The target is an HTH cro/C1-type domain-containing protein.

Target sequence: MTYTIELLNMVKAKYDLASDYQLSKKLGVSTSRVSNWMKEKSSMDWDMAFQVADLLGMDDQKVVYGLLEDKYENPRLINVLSEGRTA

Starting minibinder: SPSPEEKEYLKEKKKFLKVVRKIVKKGKASDEELLALFISFVDAVNDALRASRKAAVAVLNFHKEFMEWLDNN

In silico complex, binder last:
């Protein structure tokens, strides 16, 4: 599960949104954008990420760090980060 | 003319590009160099976020271009 989906689920929970349709209306975006995010076909863009940070009361830094994992899947970097995480 | 935030961003971008150019000239980066660049990038994002969300997006978009270059080389 991507960090994008985690953030979207947090918004749904905070605002008692029962469906992805209601989520799309809350965020002011098309249902196809929400569908693509939920199907892991794309990751949340930075402008939307900051709007979600505002909705959730989250630090911009925390949201940015989580979404970097969604956007950057370079195998060399992932291996290096896995080694560094245990320190 | 650039704002103080934009000047600081451009300064950090120059430092980052200098390291990138050295790696490109060698034709490869070690895993240790990649980690150092990633840590430097994260520090630059944090500094940019203290200035503005717009500054942070500029730094994030630059790093995306570098990561795409790595995937192609």
């Amino acid at each position: 599960m991507t960090y994008t989906i985690e953030l979207l689920n947090m918004v749904k929970a905070k605002y008692d949104l029962a469906s992805d349709y209601q989520l799309s209306k809350k965020l002011g975006v098309s249902t196809s954008r929400v569908s693509n995010w939920m199907k892991e076909k794309s990751s949340m863009d930075w402008d939307m990420a900051f709007q979600v940070a505002d909705l959730l009361g989250m630090d911009d830094q925390k949201v940015v760090y989580g979404l970097l994992e969604d956007k950057y899947e370079n195998p060399r970097l992932i291996n290096v980060l896995s080694e560094g995480r245990t320190a | 003319s650039p704002s103080p935030e934009e000047k600081e961003y451009l300064k950090e971008k120059k430092k980052f590009l200098k390291v990138v150019r050295k790696i490109v000239k060698k034709g490869k980066a070690s895993d240790e160099e990649l980690l150092a660049l990633f840590i430097s990038f994260v520090d630059a994002v944090n500094d940019a976020l203290r200035a503005s969300r717009k500054a942070a997006v500029a730094v994030l978009n630059f790093h995306k271009e570098f990561m795409e270059w790595l995937d192609n080389n």

All structures and outcomes here are computed predictions, untested by experiment.

Problem: Is the binder predicted to bind better with histidine in place of its Arg53?

Solution: No, far worse. In the parent sequence, meaning the best design so far, Arg53 on helix 3 lies against the target's Phe50 and forms salt bridges with its Asp54 and Asp60. Histidine, shorter and mostly neutral, probably cannot replace those bridges, and no reliable complex emerges.

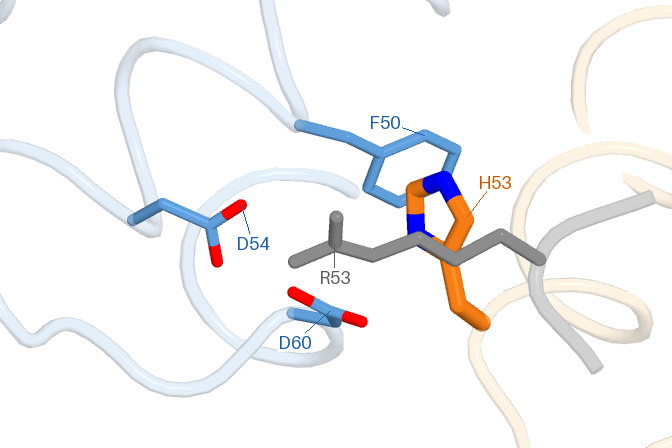
Histidine (orange) in place of binder Arg53 (gray), overlaid on the parent pose, with target Phe50, Asp54 and Asp60 in blue. Each close-up shows one of several predicted models, with close polar atoms joined by dashes; the description keeps to bonds found in a majority of the models.

Problem: With tyrosine in place of the binder's Val45 and lysine in place of Met67, is predicted binding tightened or loosened?

Solution: Greatly loosened, by the look of it. Val45, on helix 2, only grazes target Val64, while Met67, on helix 3, rests against target Tyr72 and Leu77. The variant cannot be placed with confidence. Crowding by the ring or a charge on a greasy patch could be responsible.

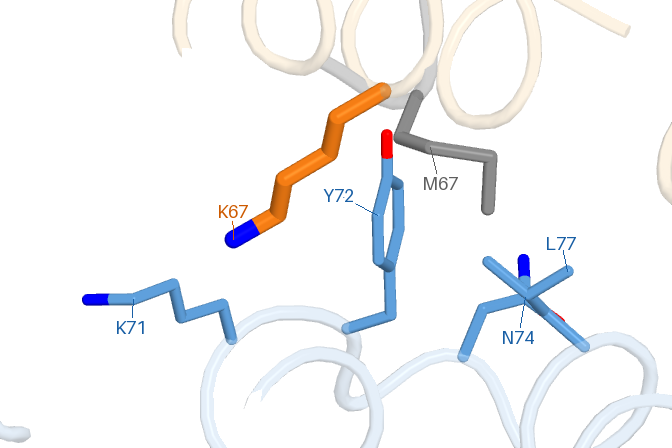
Lysine in place of binder Met67, with target Lys71, Tyr72, Asn74 and Leu77.

Problem: Indicate whether threonine in place of the binder's Leu49, with histidine in place of Arg53, raises, lowers or preserves predicted binding.

Solution: Lowers it sharply. Leu49, on helix 2, normally sits against target Phe50, Asp60 and Gln61, but this variant finds no convincing fit. Histidine alone is already very damaging, so threonine's share is unclear.

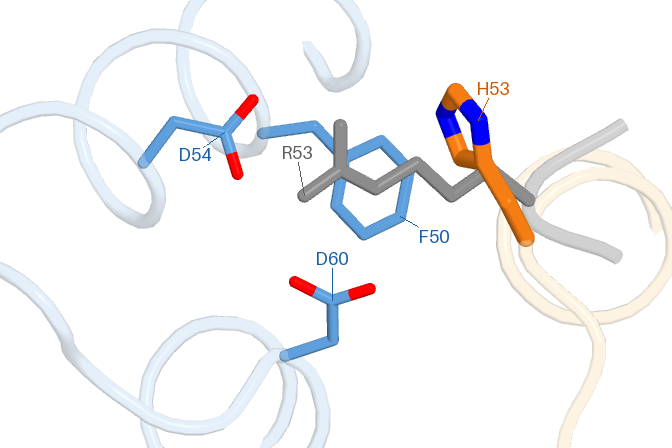
Histidine in place of binder Arg53, overlaid on the parent pose beside target Phe50, Asp54 and Asp60.

Problem: Could you say whether, with methionine in place of its Phe38 and glutamine in place of Arg53, the binder is expected to attach better?

Solution: No, far less well. Phe38, on helix 2, covers target Leu77 and Leu81 in the parent sequence. The pair removes both that ring and the arginine's charge, leaving no trustworthy pose, and the two effects cannot be separated.

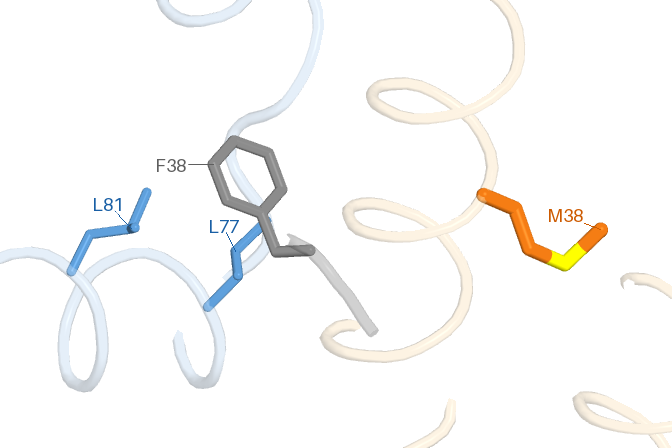
Methionine in place of binder Phe38, overlaid on the parent pose beside target Leu77 and Leu81.

Problem: Is the binder predicted to bind better with phenylalanine in place of its Arg53?

Solution: No, far worse. A ring might pack against target Phe50, but it offers no charge to Asp54 and Asp60 nearby, which may be why no dependable complex appears.

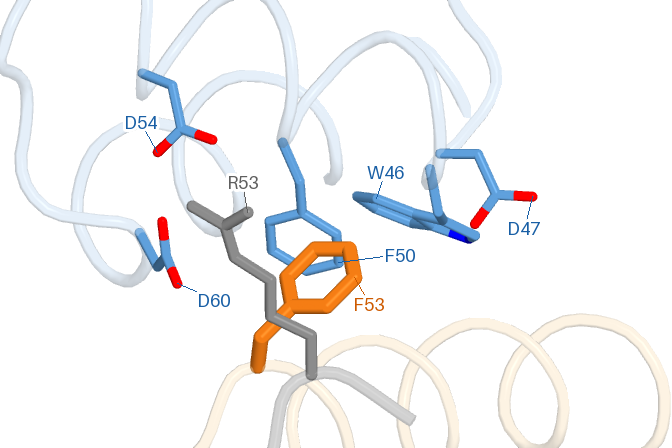
Phenylalanine in place of binder Arg53, overlaid on the parent pose near target Phe50, Asp54 and Asp60.

Problem: With leucine in place of the binder's Val45 and alanine in place of Asp47, is modelled binding tightened or loosened?

Solution: Tightened, by the look of it, and both enter the parent sequence. Where valine brushed target Val64, leucine packs against Tyr65. Binder Phe41 and Val42 shift from target Leu68 and Tyr65 to Leu81, and binder Leu35 leaves target Val80. Position 47, also on helix 2, makes no lasting contact either way. Leucine's longer reach is the likelier explanation, though this step does not isolate it.

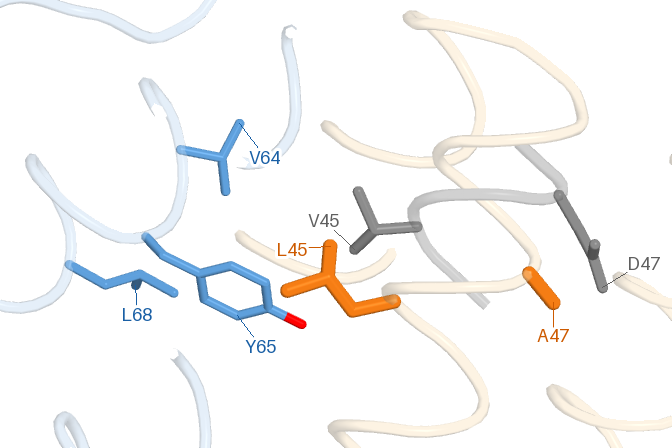
Leucine and alanine in place of binder Val45 and Asp47, with target Val64, Tyr65 and Leu68.

Problem: Indicate whether tyrosine in place of the binder's Asn61 raises, lowers or preserves computed binding.

Solution: Roughly preserves it, and the parent sequence stays. Asn61, on helix 3, hardly reaches target Trp46, and tyrosine finds no steady partner, so the extra bulk seems to go unused. Binder Phe41 trades target Leu81 for Leu68.

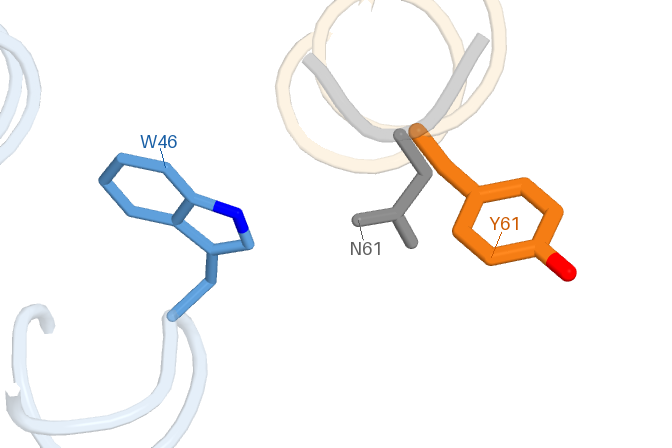
Tyrosine in place of binder Asn61, with target Trp46.

Problem: Could you say whether, with leucine in place of its Arg53, the binder is expected to attach better?

Solution: No, far less well. Leucine mimics the greasy stem of arginine but lacks the charged tip that meets target Asp54 and Asp60. The binder's placement becomes uncertain, suggesting that packing alone is insufficient here.

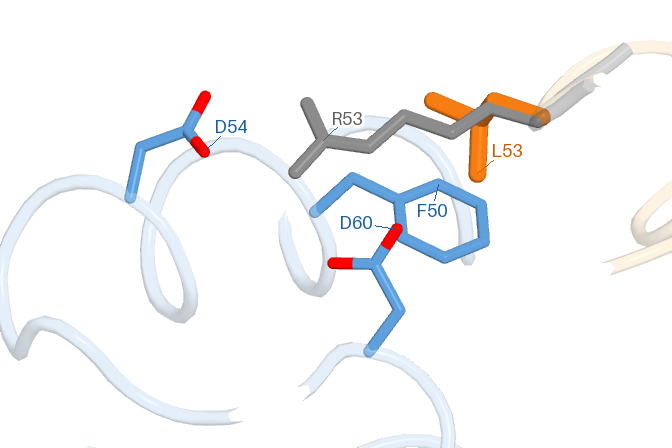
Leucine in place of binder Arg53, overlaid on the parent pose beside target Phe50, Asp54 and Asp60.

Problem: Is the binder predicted to bind better with lysine in place of its Arg53?

Solution: No, far worse, with no reliable pose despite the retained charge. Arginine's broad, flat guanidinium group can donate hydrogen bonds in several directions, and it probably spans target Asp54 and Asp60 in a way that lysine's single amine cannot.

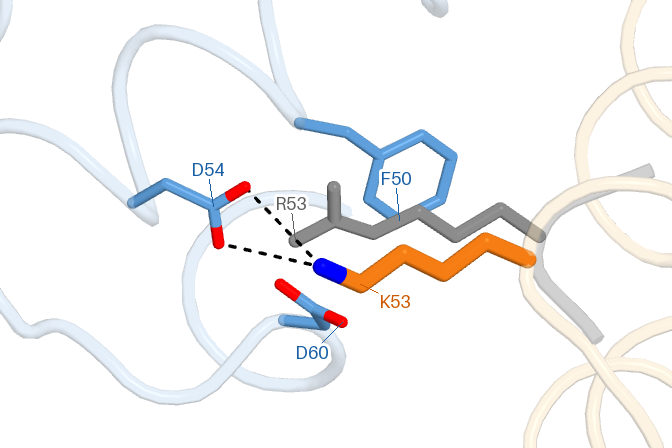
Lysine in place of binder Arg53, with target Phe50, Asp54 and Asp60.

Problem: With aspartate in place of the binder's Lys64, is predicted binding tightened or loosened?

Solution: Tightened, it appears, and Asp64 joins the parent sequence. Lys64, on helix 3, has no steady contact by this stage, whereas aspartate accepts a hydrogen bond from target Trp46 and forms a salt bridge with Lys71. Reversing the charge plausibly turns repulsion into attraction. Binder Phe38 also gains target Tyr72, binder Ala56 meets target Phe50, and binder Phe41 moves from target Leu81 to Leu68.

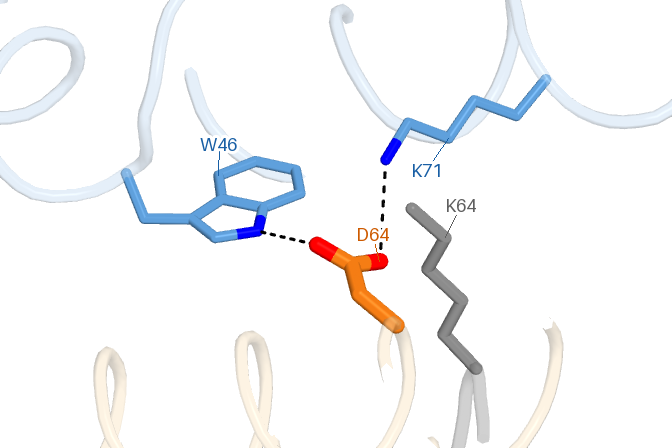
Aspartate in place of binder Lys64, with target Trp46 and Lys71.

Problem: Indicate whether glutamine in place of the binder's Leu49 raises, lowers or preserves modelled binding.

Solution: Lowers it. Leucine touches target Phe50 and Gln61. Glutamine keeps Gln61 and hydrogen bonds to its backbone, and binder Asn46 gains a bond to that same residue, but the Phe50 contact disappears. The new polar bonds apparently do not repay the lost hydrophobic packing.

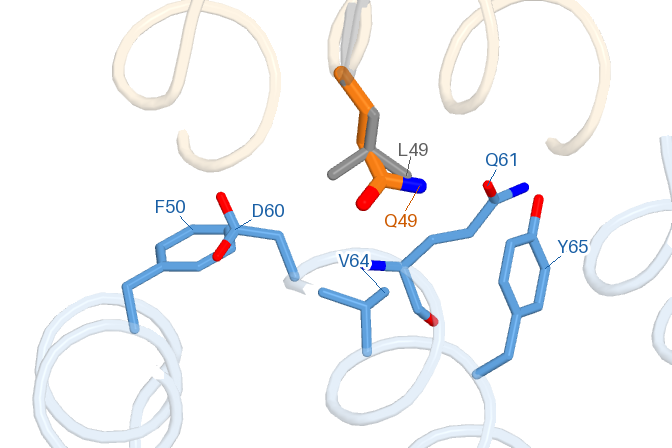
Glutamine in place of binder Leu49, with target Phe50, Asp60 and Gln61.

Problem: Could you say whether, with threonine in place of its Val57, the binder is expected to attach better?

Solution: Yes, it is, and Thr57 is carried forward. Valine, on helix 3, presses on target Trp46, Asp47 and Phe50. The similarly sized but more polar threonine only skims the last two, and binder Ala56 loses Phe50 too. On helix 2, however, Ile39 gains target Val80, while Val42 meets target Gly84 and Asn46 hydrogen bonds to that glycine's backbone. The local contacts do not explain the gain, so perhaps the binder settles differently overall.

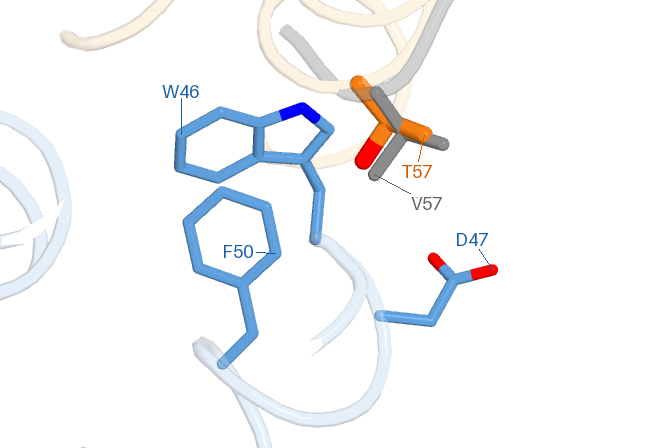
Threonine in place of binder Val57, with target Trp46, Asp47 and Phe50.

Problem: Is the binder predicted to bind better with tryptophan in place of its Leu60 and tyrosine in place of His63?

Solution: No, far worse. On helix 3, Leu60 nestles among target Trp46, Val64 and Leu68, while His63 just brushes target Tyr72. No credible complex results. Tryptophan may overfill leucine's space, but either substitution could contribute.

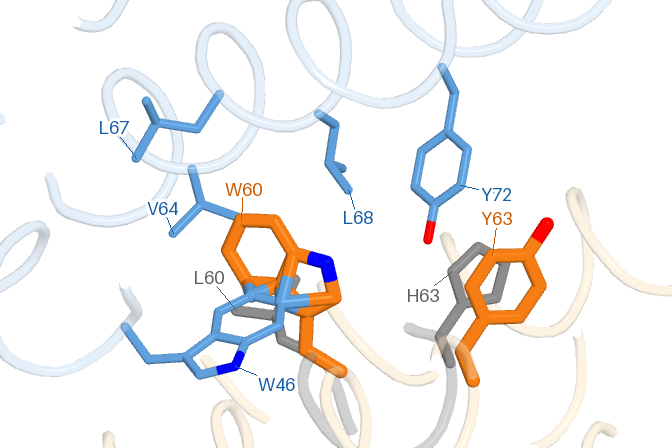
Tryptophan and tyrosine in place of binder Leu60 and His63, with target Trp46, Val64, Leu68 and Tyr72.

Problem: With tyrosine in place of the binder's Phe38, is computed binding tightened or loosened?

Solution: Greatly loosened, by the look of it. Phenylalanine contacts target Tyr72, Leu77, Val80 and Leu81, and tyrosine keeps only the leucines. Binder His63 picks up Tyr72, but Leu35, Ile39 and Val42 lose target Arg76, Val80 and Gly84, respectively. A hydroxyl is costly to bury and may push helix 2 away from this hydrophobic patch.

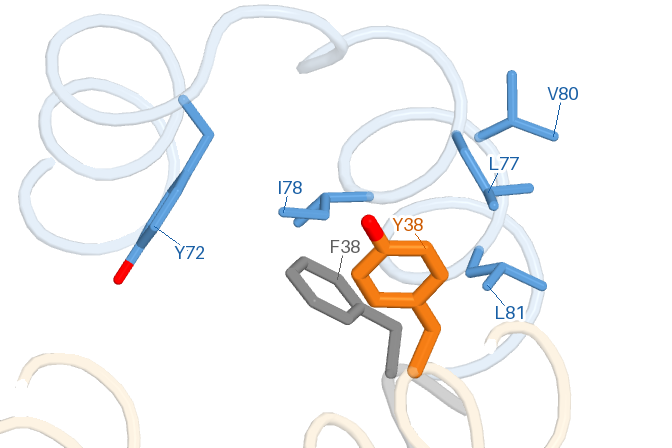
Tyrosine in place of binder Phe38, with target Tyr72, Leu77, Val80 and Leu81.

Problem: Indicate whether leucine in place of the binder's Asp64 raises, lowers or preserves predicted binding.

Solution: Lowers it. Leucine lies against target Trp46, Lys71 and Tyr72 but gives up aspartate's hydrogen bond and salt bridge. Helix 3 gains other contacts with Trp46 and Tyr72, while helix 2 loses packing on target Arg76, Val80 and Gly84. Polar pairing seems to suit this spot better than a greasy surface does.

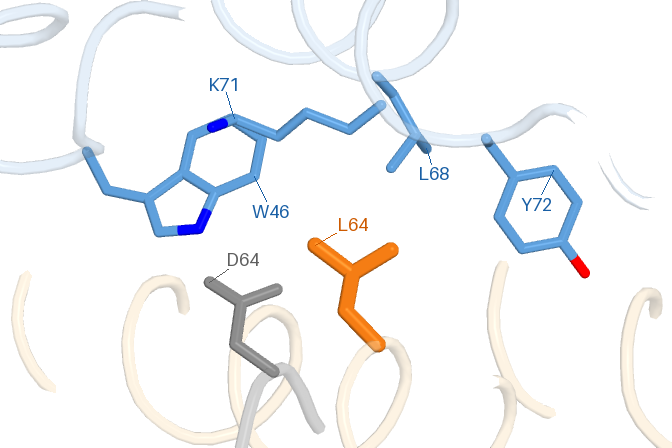
Leucine in place of binder Asp64, with target Trp46, Leu68, Lys71 and Tyr72.

Problem: Could you say whether, with serine in place of its Leu49, the binder is expected to attach better?

Solution: No, far less well. Serine loses target Phe50 and scarcely reaches Gln61. Binder Asn46 and His63 gain hydrogen bonds, yet helix 2 again sheds packing on target Arg76, Val80 and Gly84. Being small as well as polar, serine probably leaves a gap that glutamine partly fills.

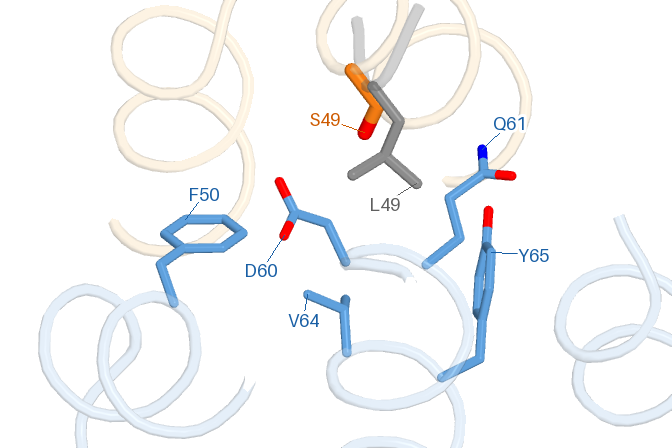
Serine in place of binder Leu49, with target Phe50, Asp60 and Gln61.

Problem: Is the binder predicted to bind better with aspartate in place of its Asn46?

Solution: No, far worse. Asparagine hydrogen bonds to target Tyr65 and the backbone of Gly84. Aspartate trades these for a salt bridge with target Arg85, while binder Val42 and Leu45 lose target Gly84 and Val64. Unlike the amide, a carboxylate cannot donate to a backbone carbonyl, which may explain the drop.

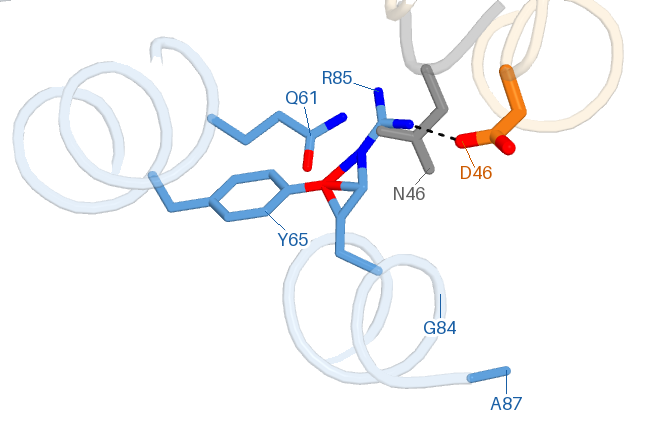
Aspartate in place of binder Asn46, with target Tyr65, Gly84 and Arg85.

The best design overall carries Leu45, Ala47, Thr57 and Asp64, and is predicted to bind far better than the start.

Its sequence: SPSPEEKEYLKEKKKFLKVVRKIVKKGKASDEELLALFISFVDALNAALRASRKAATAVLNFHDEFMEWLDNN

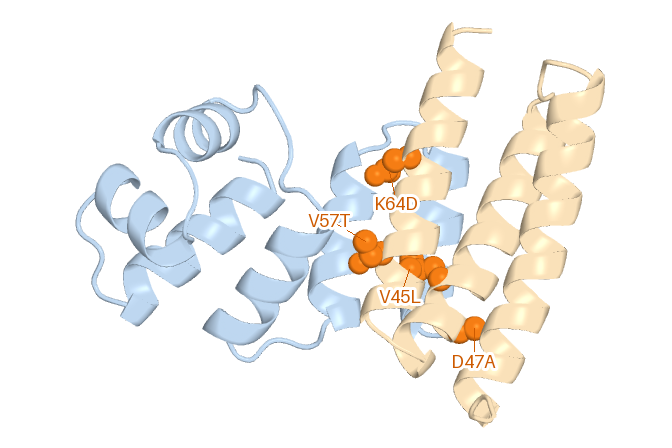
The final complex, with the target pale blue, the binder pale orange and side chains that differ from the start as orange spheres.

The predictions favor a hydrophobic binder face held by precise polar contacts. On helix 2, they favor phenylalanine at 38 for the patch around target Leu77 and Leu81, leucine at 49 for target Phe50, and an amide at 46 for target Tyr65 and Gly84. Leucine at 45, tested only alongside Ala47, covers target Val64 and Tyr65. On helix 3, they favor arginine at 53 for target Asp54 and Asp60, threonine at 57, leucine at 60 against target Trp46, Val64 and Leu68, and aspartate at 64 for target Trp46 and Lys71.

They disfavor every tested replacement of binder Arg53, even lysine, along with polar residues at 49, a ring hydroxyl at 38, an acid at 46, and lysine or leucine at 64. Larger rings at 45, 60 and 63 and lysine at 67 also look risky, though that evidence comes only from paired substitutions.